Point mutations in an antibody Fv against phage tail assembly chaperone G

The target was phage tail assembly chaperone G from Enterococcus.

Target sequence: MAIKIKFKLNGKNRTFTQQTINARKMRKLFKFYSDMSKVENGETTKSELDVLDDMLILVENFFDDQDVNFDNLLDGLEATELMPTLQDVFEQVAQLGQDEKKI

Starting heavy (HC) and light (LC) chains, each numbered sequentially: VH: EVQLVESGGGLVQPGGSLRLSCAASGFSSSYKATHWVRQAPGKGLEWVASIKFFRGGTYYADSVKGRFTISADTSKNTAYLQMNSLRAEDTAVYYCARDSEDYLLNFFSYFAYWGQGTLVTVSS VL: DIQMTQSPSSLSASVGDRVTITCRASQDEYTVYAWYQQKPGKAPKLLIYSASKLQSGVPSRFSGSRSGTDFTLTISSLQPEDFATYYCQQFNLLIMQYTFGQGTKVEIK

Backbone model:
Amino acid sequence: MAIKIKFKLNGKNRTFTQQTINARKMRKLFKFYSDMSKVENGETTKSELDVLDDMLILVENFFDDQDVNFDNLLDGLEATELMPTLQDVFEQVAQLGQDEKKI
Amino acid sequence: EVQLVESGGGLVQPGGSLRLSCAASGFSSSYKATHWVRQAPGKGLEWVASIKFFRGGTYYADSVKGRFTISADTSKNTAYLQMNSLRAEDTAVYYCARDSEDYLLNFFSYFAYWGQGTLVTVSS
Amino acid sequence: DIQMTQSPSSLSASVGDRVTITCRASQDEYTVYAWYQQKPGKAPKLLIYSASKLQSGVPSRFSGSRSGTDFTLTISSLQPEDFATYYCQQFNLLIMQYTFGQGTKVEIK
């Protein structure tokens, strides 16, 4: 199952598609969720800005399309859409892991 | 004022179907998750299903996967639970619940708002 | 499978008593925790999130703590309005699954 993200690039609304997520990319998502649960439970600390930057880098890594990158994501999404859009991509990738059994 | 109201409960035969509704008011609906939690008479709480309103991502407990479908109509700020192939063990009060809006990071989910519940009875 | 084992299943206590309820998770990877209070005939109410943070409007006599896979809810001085059933909850943020403990009923002695 492919994953998708939508954002504005060069004045046009675009949909970008990544057909497959390999084991290395999936492991990065697992690491991110492990780190986030530790932050929430008070085992570690991380600023909200650092979390946002990590999310942007991770989404960039999920897509082979070079137009899906840190700067284009920041520029192409409205402030109220940024976090929900990034979280939706993470949920799409996590869903693939459930369908293909645990990695 | 934040408010959740469930409706659609009733008596249904085993194998039958029923659709529950959860109408919400006082929320921003675009970035919210809605959850269904059930409680069999005299028993504890059991999570059933969740939907994220942004893209409609859906998640189910193993006990209901394949039989229940959660959906939402963001224009009506309403979530639905379609229950098919009902069994006696599905008899419960069904609550809808919603996450707090207090966090920038919407990964974490804690059921901060609850409706009053609607009773579903599955009996011959 | 994720299991939450809550103990005791019930207890009797007097107003002013210190009450401790424990919940044990079968595993703790990618997990966050909450506690809920439920009075008869009413919907549950969120008390504690993130294992130890108080929800808005919850009295400071409630506290939560974590040690490994053990999660504790403490009521430092039980009040008449605290007689209720308490549920712990685990959320696994990787698989988007929620699991409640079986509940602890706190009764007046």
């Amino acid at each position: 199952m492919a994953i998708k993200i939508k954002f504005k690039l060069n004045g046009k609304n675009r949909t970008f598609t990544q057909q497959t997520i390999n084991a290395r990319k999936m492991r990065k998502l697992f690491k991110f969720y492990s780190d986030m649960s530790k932050v929430e439970n008070g085992e570690t600390t991380k600023s909200e800005l650092d979390v946002l930057d990590d999310m942007l880098i991770l989404v960039e890594n999920f897509f082979d399309d070079q137009d899906v990158n840190f700067d284009n994501l920041l520029d192409g999404l409205e402030a109220t859409e940024l976090m929900p859009t990034l979280q939706d991509v993470f949920e799409q990738v996590a869903q693939l892991g459930q369908d293909e059994k645990k990695i | 004022e934040v408010q959740l109201v469930e409706s659609g409960g009733g008596l249904v035969q085993p194998g039958g179907s029923l659709r529950l509704s959860c109408a919400a008011s006082g929320f921003s609906s675009s970035y919210k998750a809605t959850h269904w939690v059930r409680q069999a008479p005299g028993k504890g709480l059991e999570w059933v299903a969740s939907i994220k309103f942004f893209r409609g991502g859906t998640y189910y407990a193993d006990s209901v996967k394949g039989r229940f479908t959660i959906s939402a109509d963001t224009s009506k700020n309403t979530a639905y639970l379609q229950m098919n192939s009902l069994r006696a063990e599905d008899t419960a009060v069904y609550y809808c619940a919603r996450d707090s809006e207090d966090y920038l990071l919407n990964f974490f989910s804690y059921f901060a708002y609850w409706g009053q519940g609607t009773l579903v009875t599955v009996s011959s | 499978d994720i299991q939450m084992t809550q103990s005791p299943s019930s207890l009797s206590a007097s107003v002013g008593d210190r009450v401790t309820i424990t919940c044990r998770a079968s595993q703790d990877e990618y997990t966050v925790y909450a506690w809920y209070q439920q009075k008869p005939g009413k919907a549950p109410k969120l008390l504690i999130y993130s294992a130890s943070k108080l929800q808005s409007g919850v009295p400071s006599r409630f506290s939560g703590s974590r040690s490994g896979t053990d999660f504790t809810l403490t009521i430092s001085s039980l009040q008449p309005e605290d007689f209720a059933t308490y549920y712990c909850q685990q959320f696994n943020l990787l698989i988007m699954q929620y699991t409640f403990g079986q509940g602890t009923k706190v009764e007046i002695k």

All structures and changes in binding described here were computed, not measured.

1. The first mutant combined HC Y31->A with LC S50->T. HC Y31 had rested against target P84, while LC S50 had packed on and hydrogen-bonded to target E40. In the starting design, the pair seemed inconsequential for predicted binding and was not kept. Alanine made no stable contact, and threonine kept only the packing, suggesting that neither lost interaction was essential here.

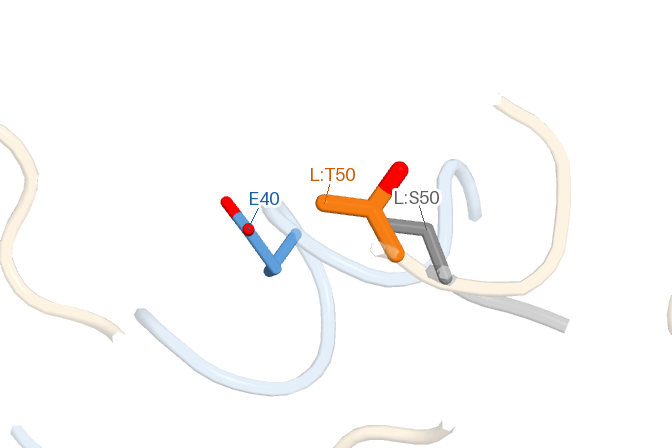
LC S50->T beside target E40, with the old side chain in gray, the new one in orange and target residues in blue. Throughout, dashed lines are the polar contacts of just the one model drawn; the discussion ignores those that don't recur across predictions.

2. HC R55->Y and HC Y59->L altered CDR-H2, where R55 had touched target Q92 and formed a salt bridge with D88, and Y59 had hydrogen-bonded to target E91. The mutations left the modelled binder about as sticky as before and were set aside. The new tyrosine packed on target D88 and E91 and hydrogen-bonded to the latter, perhaps offsetting the losses, while leucine only grazed target Q95.

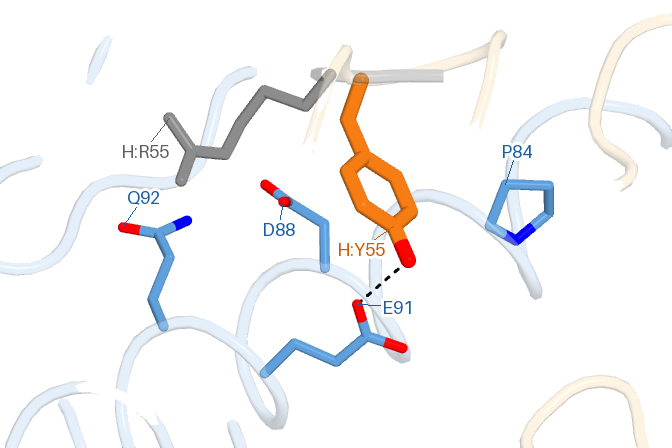
HC R55->Y with target P84, D88, E91 and Q92.

3. HC Y31->M was paired with LC L94->I. The tyrosine had contacted target P84, and the leucine had lain against target F30 and Y33. What this mutant did to predicted binding was essentially nothing, and it was dropped. Methionine found no lasting partner, whereas isoleucine retained both aromatic neighbours, which apparently accepted either aliphatic shape.

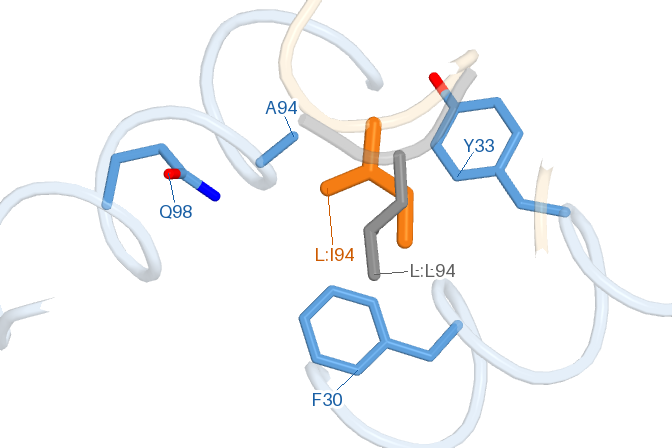
LC L94->I with target F30, Y33, A94 and Q98.

4. LC I95->T changed a CDR-L3 residue that had packed on target Q98. The mutant showed unchanged binding in the prediction, so the starting design stood. Threonine still met the glutamine, and LC L93 picked up target M36. A polar partner such as glutamine probably had little need for a fully hydrophobic neighbour.

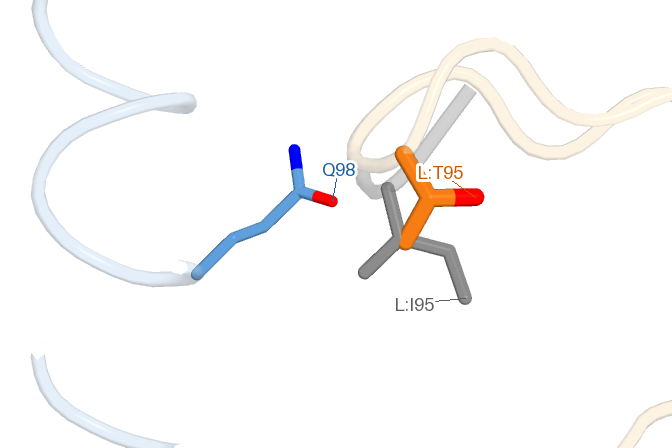
LC I95->T beside target Q98.

5. HC L105, in CDR-H3, had packed on target V51, and framework residue LC Y49 had brushed target E40. Binding was evaluated for HC L105->F with LC Y49->T, which helped in the prediction and gave a new best design. Phenylalanine kept target V51 and also reached E48 and M83, while threonine remained peripheral. LC L93 gained target M36, although LC S50 lost its hydrogen bond to target E40. The ring's broader coverage was a plausible cause, but neither mutation was tested alone.

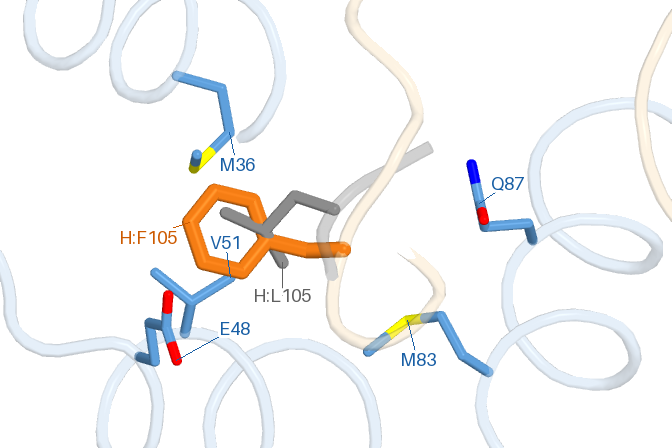
HC L105->F with target M36, E48, V51, M83 and Q87.

6. LC T31->I and LC S50->Q replaced residues that had both hydrogen-bonded to target N41, T31 through its backbone; S50 had also packed on target E40. Placed in the best design so far, they appeared unfavorable to predicted binding and were discarded. Isoleucine preserved the backbone bond, glutamine bonded to target E40 instead of N41, and LC E29 gained a bond to target S34. These contacts did not explain the decline.

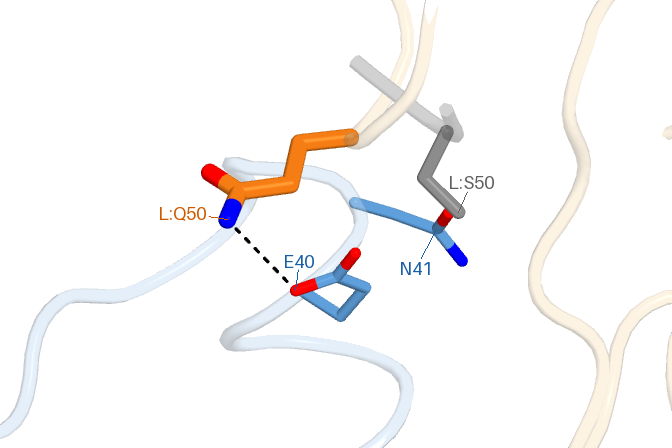
LC S50->Q with target E40 and N41.

7. HC N106->S was combined with HC F108->G. The asparagine had skimmed target Q87, and the phenylalanine had covered target M36 and E40. The mutations rendered the modelled binder less sticky and were not retained. The serine backbone hydrogen-bonded to target Q87, but glycine had no stable contact, and HC F107 lost target M55 and Q87. Reduced packing by CDR-H3 may have been responsible.

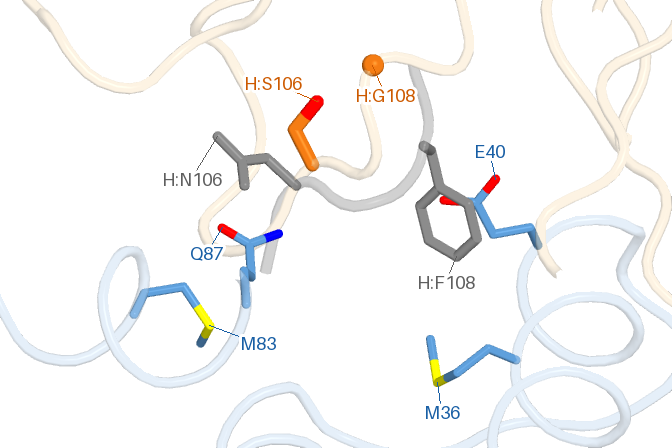
HC N106->S and F108->G with target M36, E40, M83 and Q87.

8. The next mutant carried HC G57->N and HC F107->L. The glycine had made no stable contact, while the phenylalanine had sat among target F32, M36, M55 and Q87. Their computed effect was to improve binding, and both were carried forward. Asparagine hydrogen-bonded to target D88 and E91. Leucine kept all its predecessor's partners except M55, though HC L104 lost target E48 and M83. The gain may have come from placing an amide donor beside the carboxylates while preserving a hydrophobic residue at HC 107.

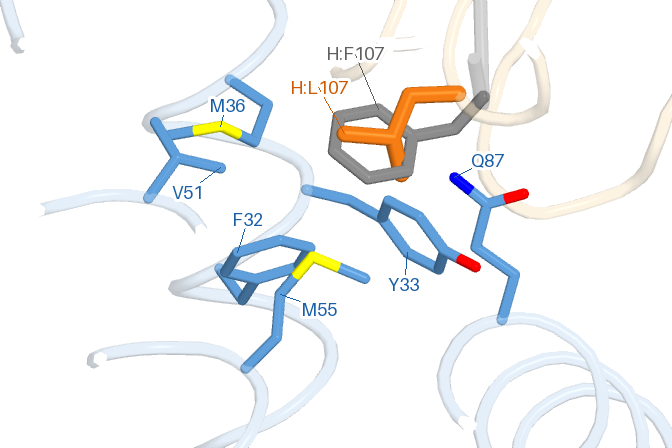
HC F107->L with target F32, Y33, M36, V51, M55 and Q87.

9. HC F108->G, again removing the ring from target M36 and E40, was joined by LC A51->V, at a position without steady contact. This mutant showed about the same predicted binding as the best design so far and was not adopted. Glycine scarcely reached target E40, and HC L107 lost target F32 and Q87. However, valine packed on target N41, HC L104 regained target M83, and LC S50 bonded to target E40 again. Gains and losses may have cancelled.

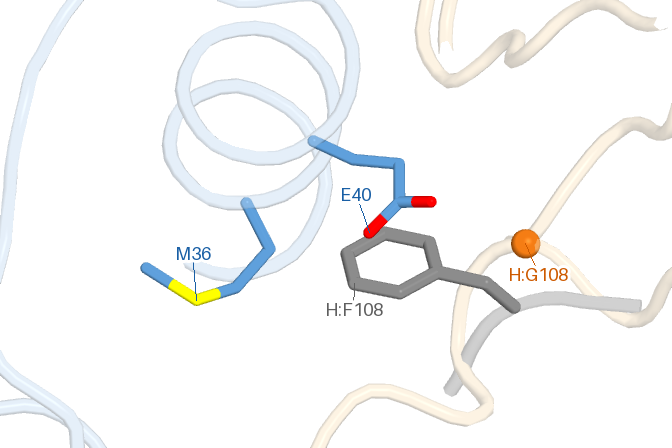
HC F108->G with target M36 and E40.

10. LC V32, in CDR-L1, had packed on target S37 and E40. Binding was evaluated for LC V32->T alone, which was predicted to help and was kept. Threonine hydrogen-bonded to target N41, and LC S50 recovered its bond to target E40. HC L104 also gained target E48, and HC F108 gained target S37. Threonine resembles valine in shape but carries a hydroxyl, which probably suited this polar patch better.

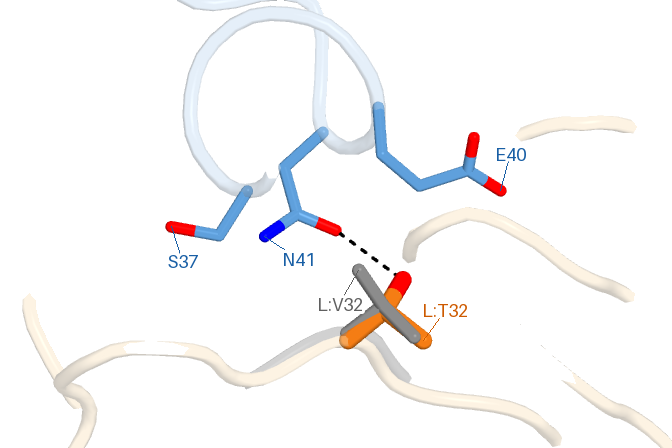
LC V32->T with target S37, E40 and N41.

11. HC K32->F and HC K52->I each removed a lysine. K32 had lacked a stable partner, whereas K52 had formed a salt bridge with target E91. Together they appeared highly unfavorable to predicted binding and were rejected. Phenylalanine made no steady contact, and isoleucine merely packed on target E91. The hydrogen bonds from HC N57 to target D88 and from HC Y59 to target E91 also disappeared, as did LC L94's contact with target Y33. HC K52 may have organized the polar network, although a structural cost at HC 32 could not be excluded.

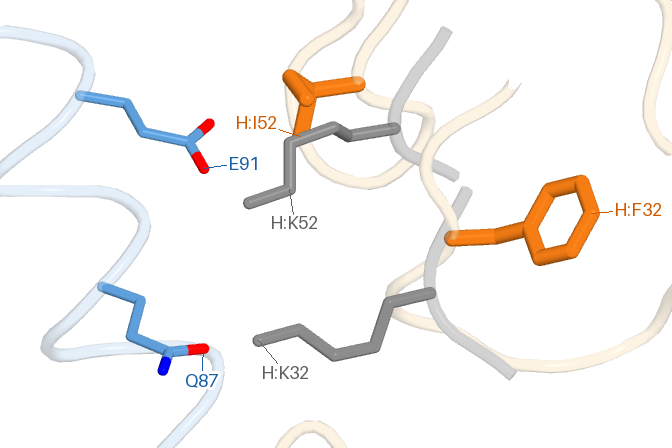
HC K52->I and K32->F with target Q87 and E91.

12. HC L104->I and HC F108->Y were chemically modest changes to residues that had touched target E48 and target M36, S37 and E40, respectively. They made the modelled binder far less sticky and were discarded. Isoleucine only grazed target M83, while tyrosine retained the ring's contacts and added a hydrogen bond to the target S37 backbone. The contacts hardly accounted for so large a drop; branching near the loop backbone or burial of the hydroxyl may have been costly.

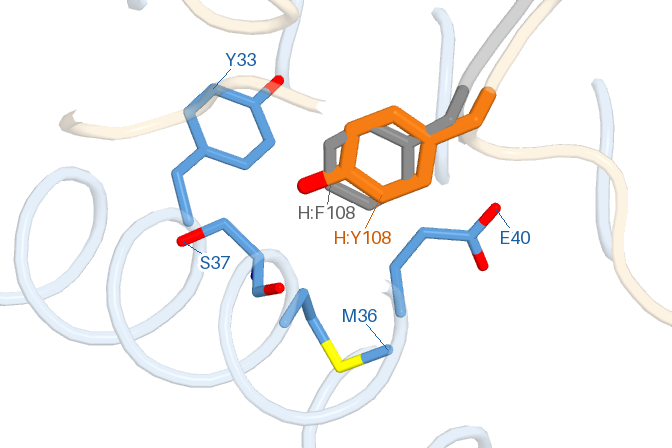
HC F108->Y with target Y33, M36, S37 and E40.

13. LC Y33->S shortened a residue that had made only glancing contact with target N41. Its predicted effect was to reduce binding, and the tyrosine was retained. Serine was equally marginal, and LC S50 gained a bond to the target E40 backbone, but HC L104 lost target E48 and LC R66 lost its salt bridge with target E43. The tyrosine may therefore have supported the surrounding loops.

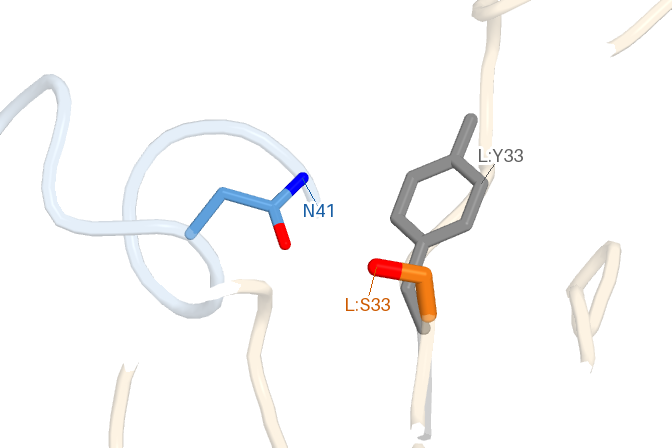
LC Y33->S beside target N41.

14. HC F108->N was paired with LC S50->T. The ring had spanned target M36, S37 and E40, and the serine had hydrogen-bonded to E40. The mutant showed greatly reduced binding in the prediction and was abandoned. Both new residues touched target E40, but only asparagine bonded to it. Bonds from HC Y110 to target E40 and from LC T32 to target N41 were also lost. Since the mutant containing LC S50->T had earlier been neutral, the polar replacement at HC 108 was the likelier cause.

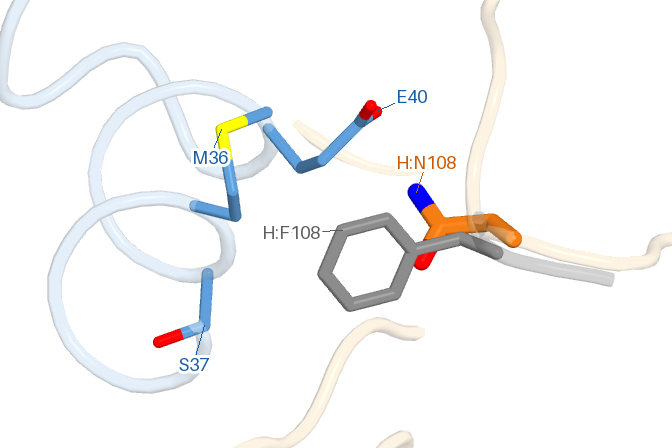
HC F108->N with target M36, S37 and E40.

15. HC L107 had nestled against target F32, M36 and Q87. Binding was evaluated for HC L107->N, which hurt severely in the prediction and was not kept. Asparagine barely reached target Q87. HC F105 shifted from target E48 to F32, Y33 and M36, while HC F108 lost target M36 and S37. As asparagine is close to leucine in size, this largely hydrophobic site probably disfavored its polarity, prompting the loop to rearrange.

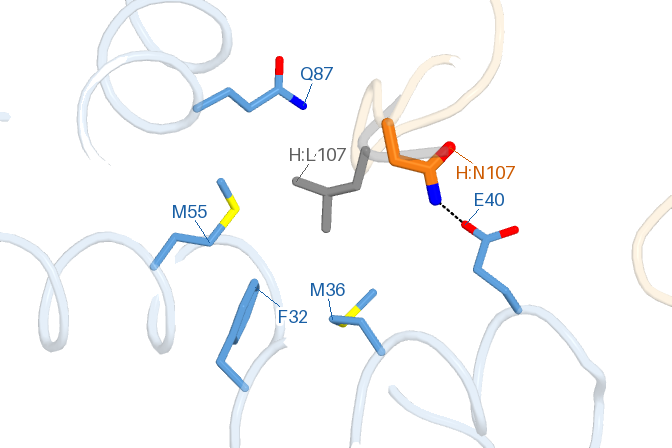
HC L107->N with target F32, M36, E40, M55 and Q87.

16. HC L104->Y was combined with LC A51->V. The leucine had packed on target E48, and the alanine had brushed target N41. In the best design so far, the pair seemed favorable to predicted binding, and both were adopted. Tyrosine packed on target M83 and hydrogen-bonded to the target A79 backbone, while valine made fuller contact with target N41. Either could have contributed, as valine's earlier appearance had also been in a pair.

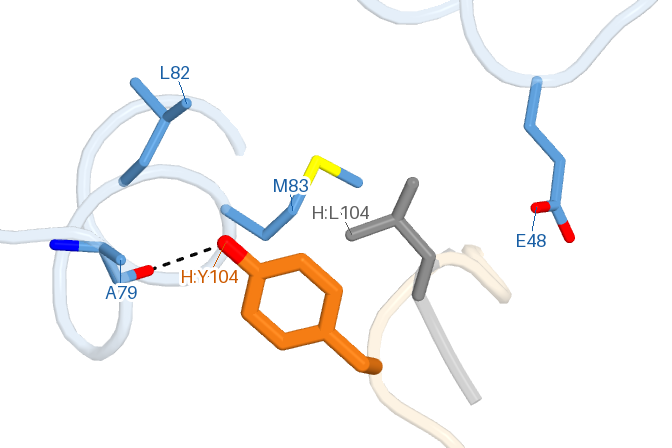
HC L104->Y with target E48, A79, L82 and M83.

17. HC N106->G removed a side chain from a residue that had only skimmed target Q87. The modelled binder was no more or less sticky, so asparagine stayed. The glycine backbone hydrogen-bonded to target Q87, as serine's had, suggesting that the side chain mattered little and that this bond offered no net gain.

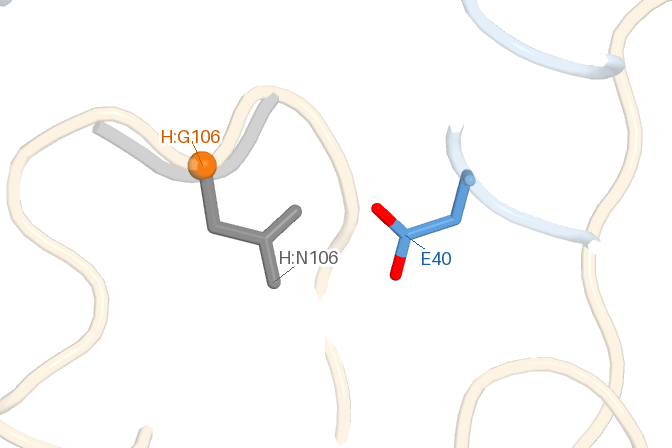
HC N106->G, shown with target E40.

18. HC F108->G was combined with LC Y30->H. The phenylalanine had lain over target M36, S37 and E40, and the tyrosine over target F30, Y33 and S34. The computed effect was a large reduction in binding, and neither was kept. Glycine barely met target E40. Histidine retained target Y33 and S34 but traded packing on F30 for a bond to its backbone. Losing aromatic coverage at both sites may have been too much, although their separate costs were unknown.

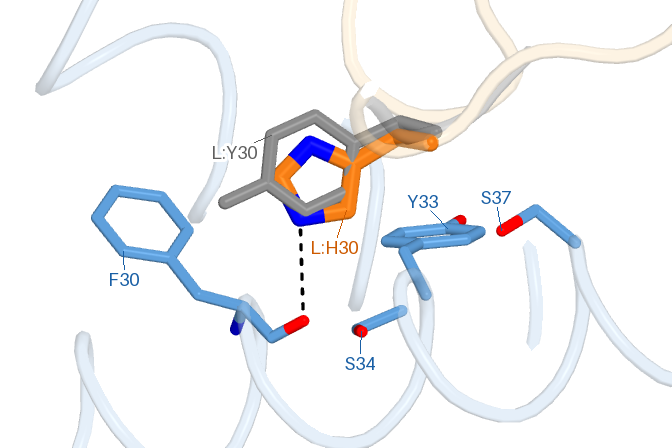
LC Y30->H with target F30, Y33, S34 and S37.

The best design overall was mutant 16, carrying HC G57->N, L104->Y, L105->F and F107->L with LC V32->T, Y49->T and A51->V. Its predicted binding was far better than that of the starting design, and its interface was modelled with confidence.

Final sequences: VH: EVQLVESGGGLVQPGGSLRLSCAASGFSSSYKATHWVRQAPGKGLEWVASIKFFRGNTYYADSVKGRFTISADTSKNTAYLQMNSLRAEDTAVYYCARDSEDYYFNLFSYFAYWGQGTLVTVSS VL: DIQMTQSPSSLSASVGDRVTITCRASQDEYTTYAWYQQKPGKAPKLLITSVSKLQSGVPSRFSGSRSGTDFTLTISSLQPEDFATYYCQQFNLLIMQYTFGQGTKVEIK

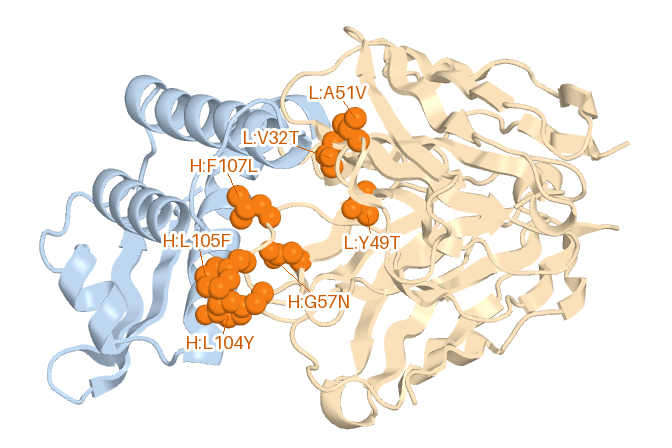
The final complex, with the target in pale blue, the binder in pale orange and side chains differing from the start as orange spheres.

The predictions favored hydrophobic coverage of the target's aromatic and methionine residues. HC 107, facing target F32, M36 and M55, accepted leucine or phenylalanine but not asparagine. Phenylalanine was preferred at HC 108, over target M36, since no mutant replacing it improved and most declined. The best design also placed aromatic rings at HC 104 and 105 against target M83, and LC Y30, L93 and L94 on the patch formed by target F30 and Y33.

At the polar sites, the predictions favored positive charges and hydrogen-bond donors. HC K52, R55, N57 and Y59 engaged target D88 and E91. HC Y110 and LC S50 bonded to target E40, LC T32 bonded to target N41 with LC V51 packed alongside, and LC R66 paired with target E43. HC 31, HC 106 and LC 95 appeared tolerant of change. The changes to avoid were a polar residue at HC 107, shrinking LC Y33 and, less certainly because they came in pairs, replacing HC F108 or removing the lysines at HC 32 and 52. An added hydrogen bond did not by itself signal better predicted binding, particularly when hydrophobic packing was lost with it.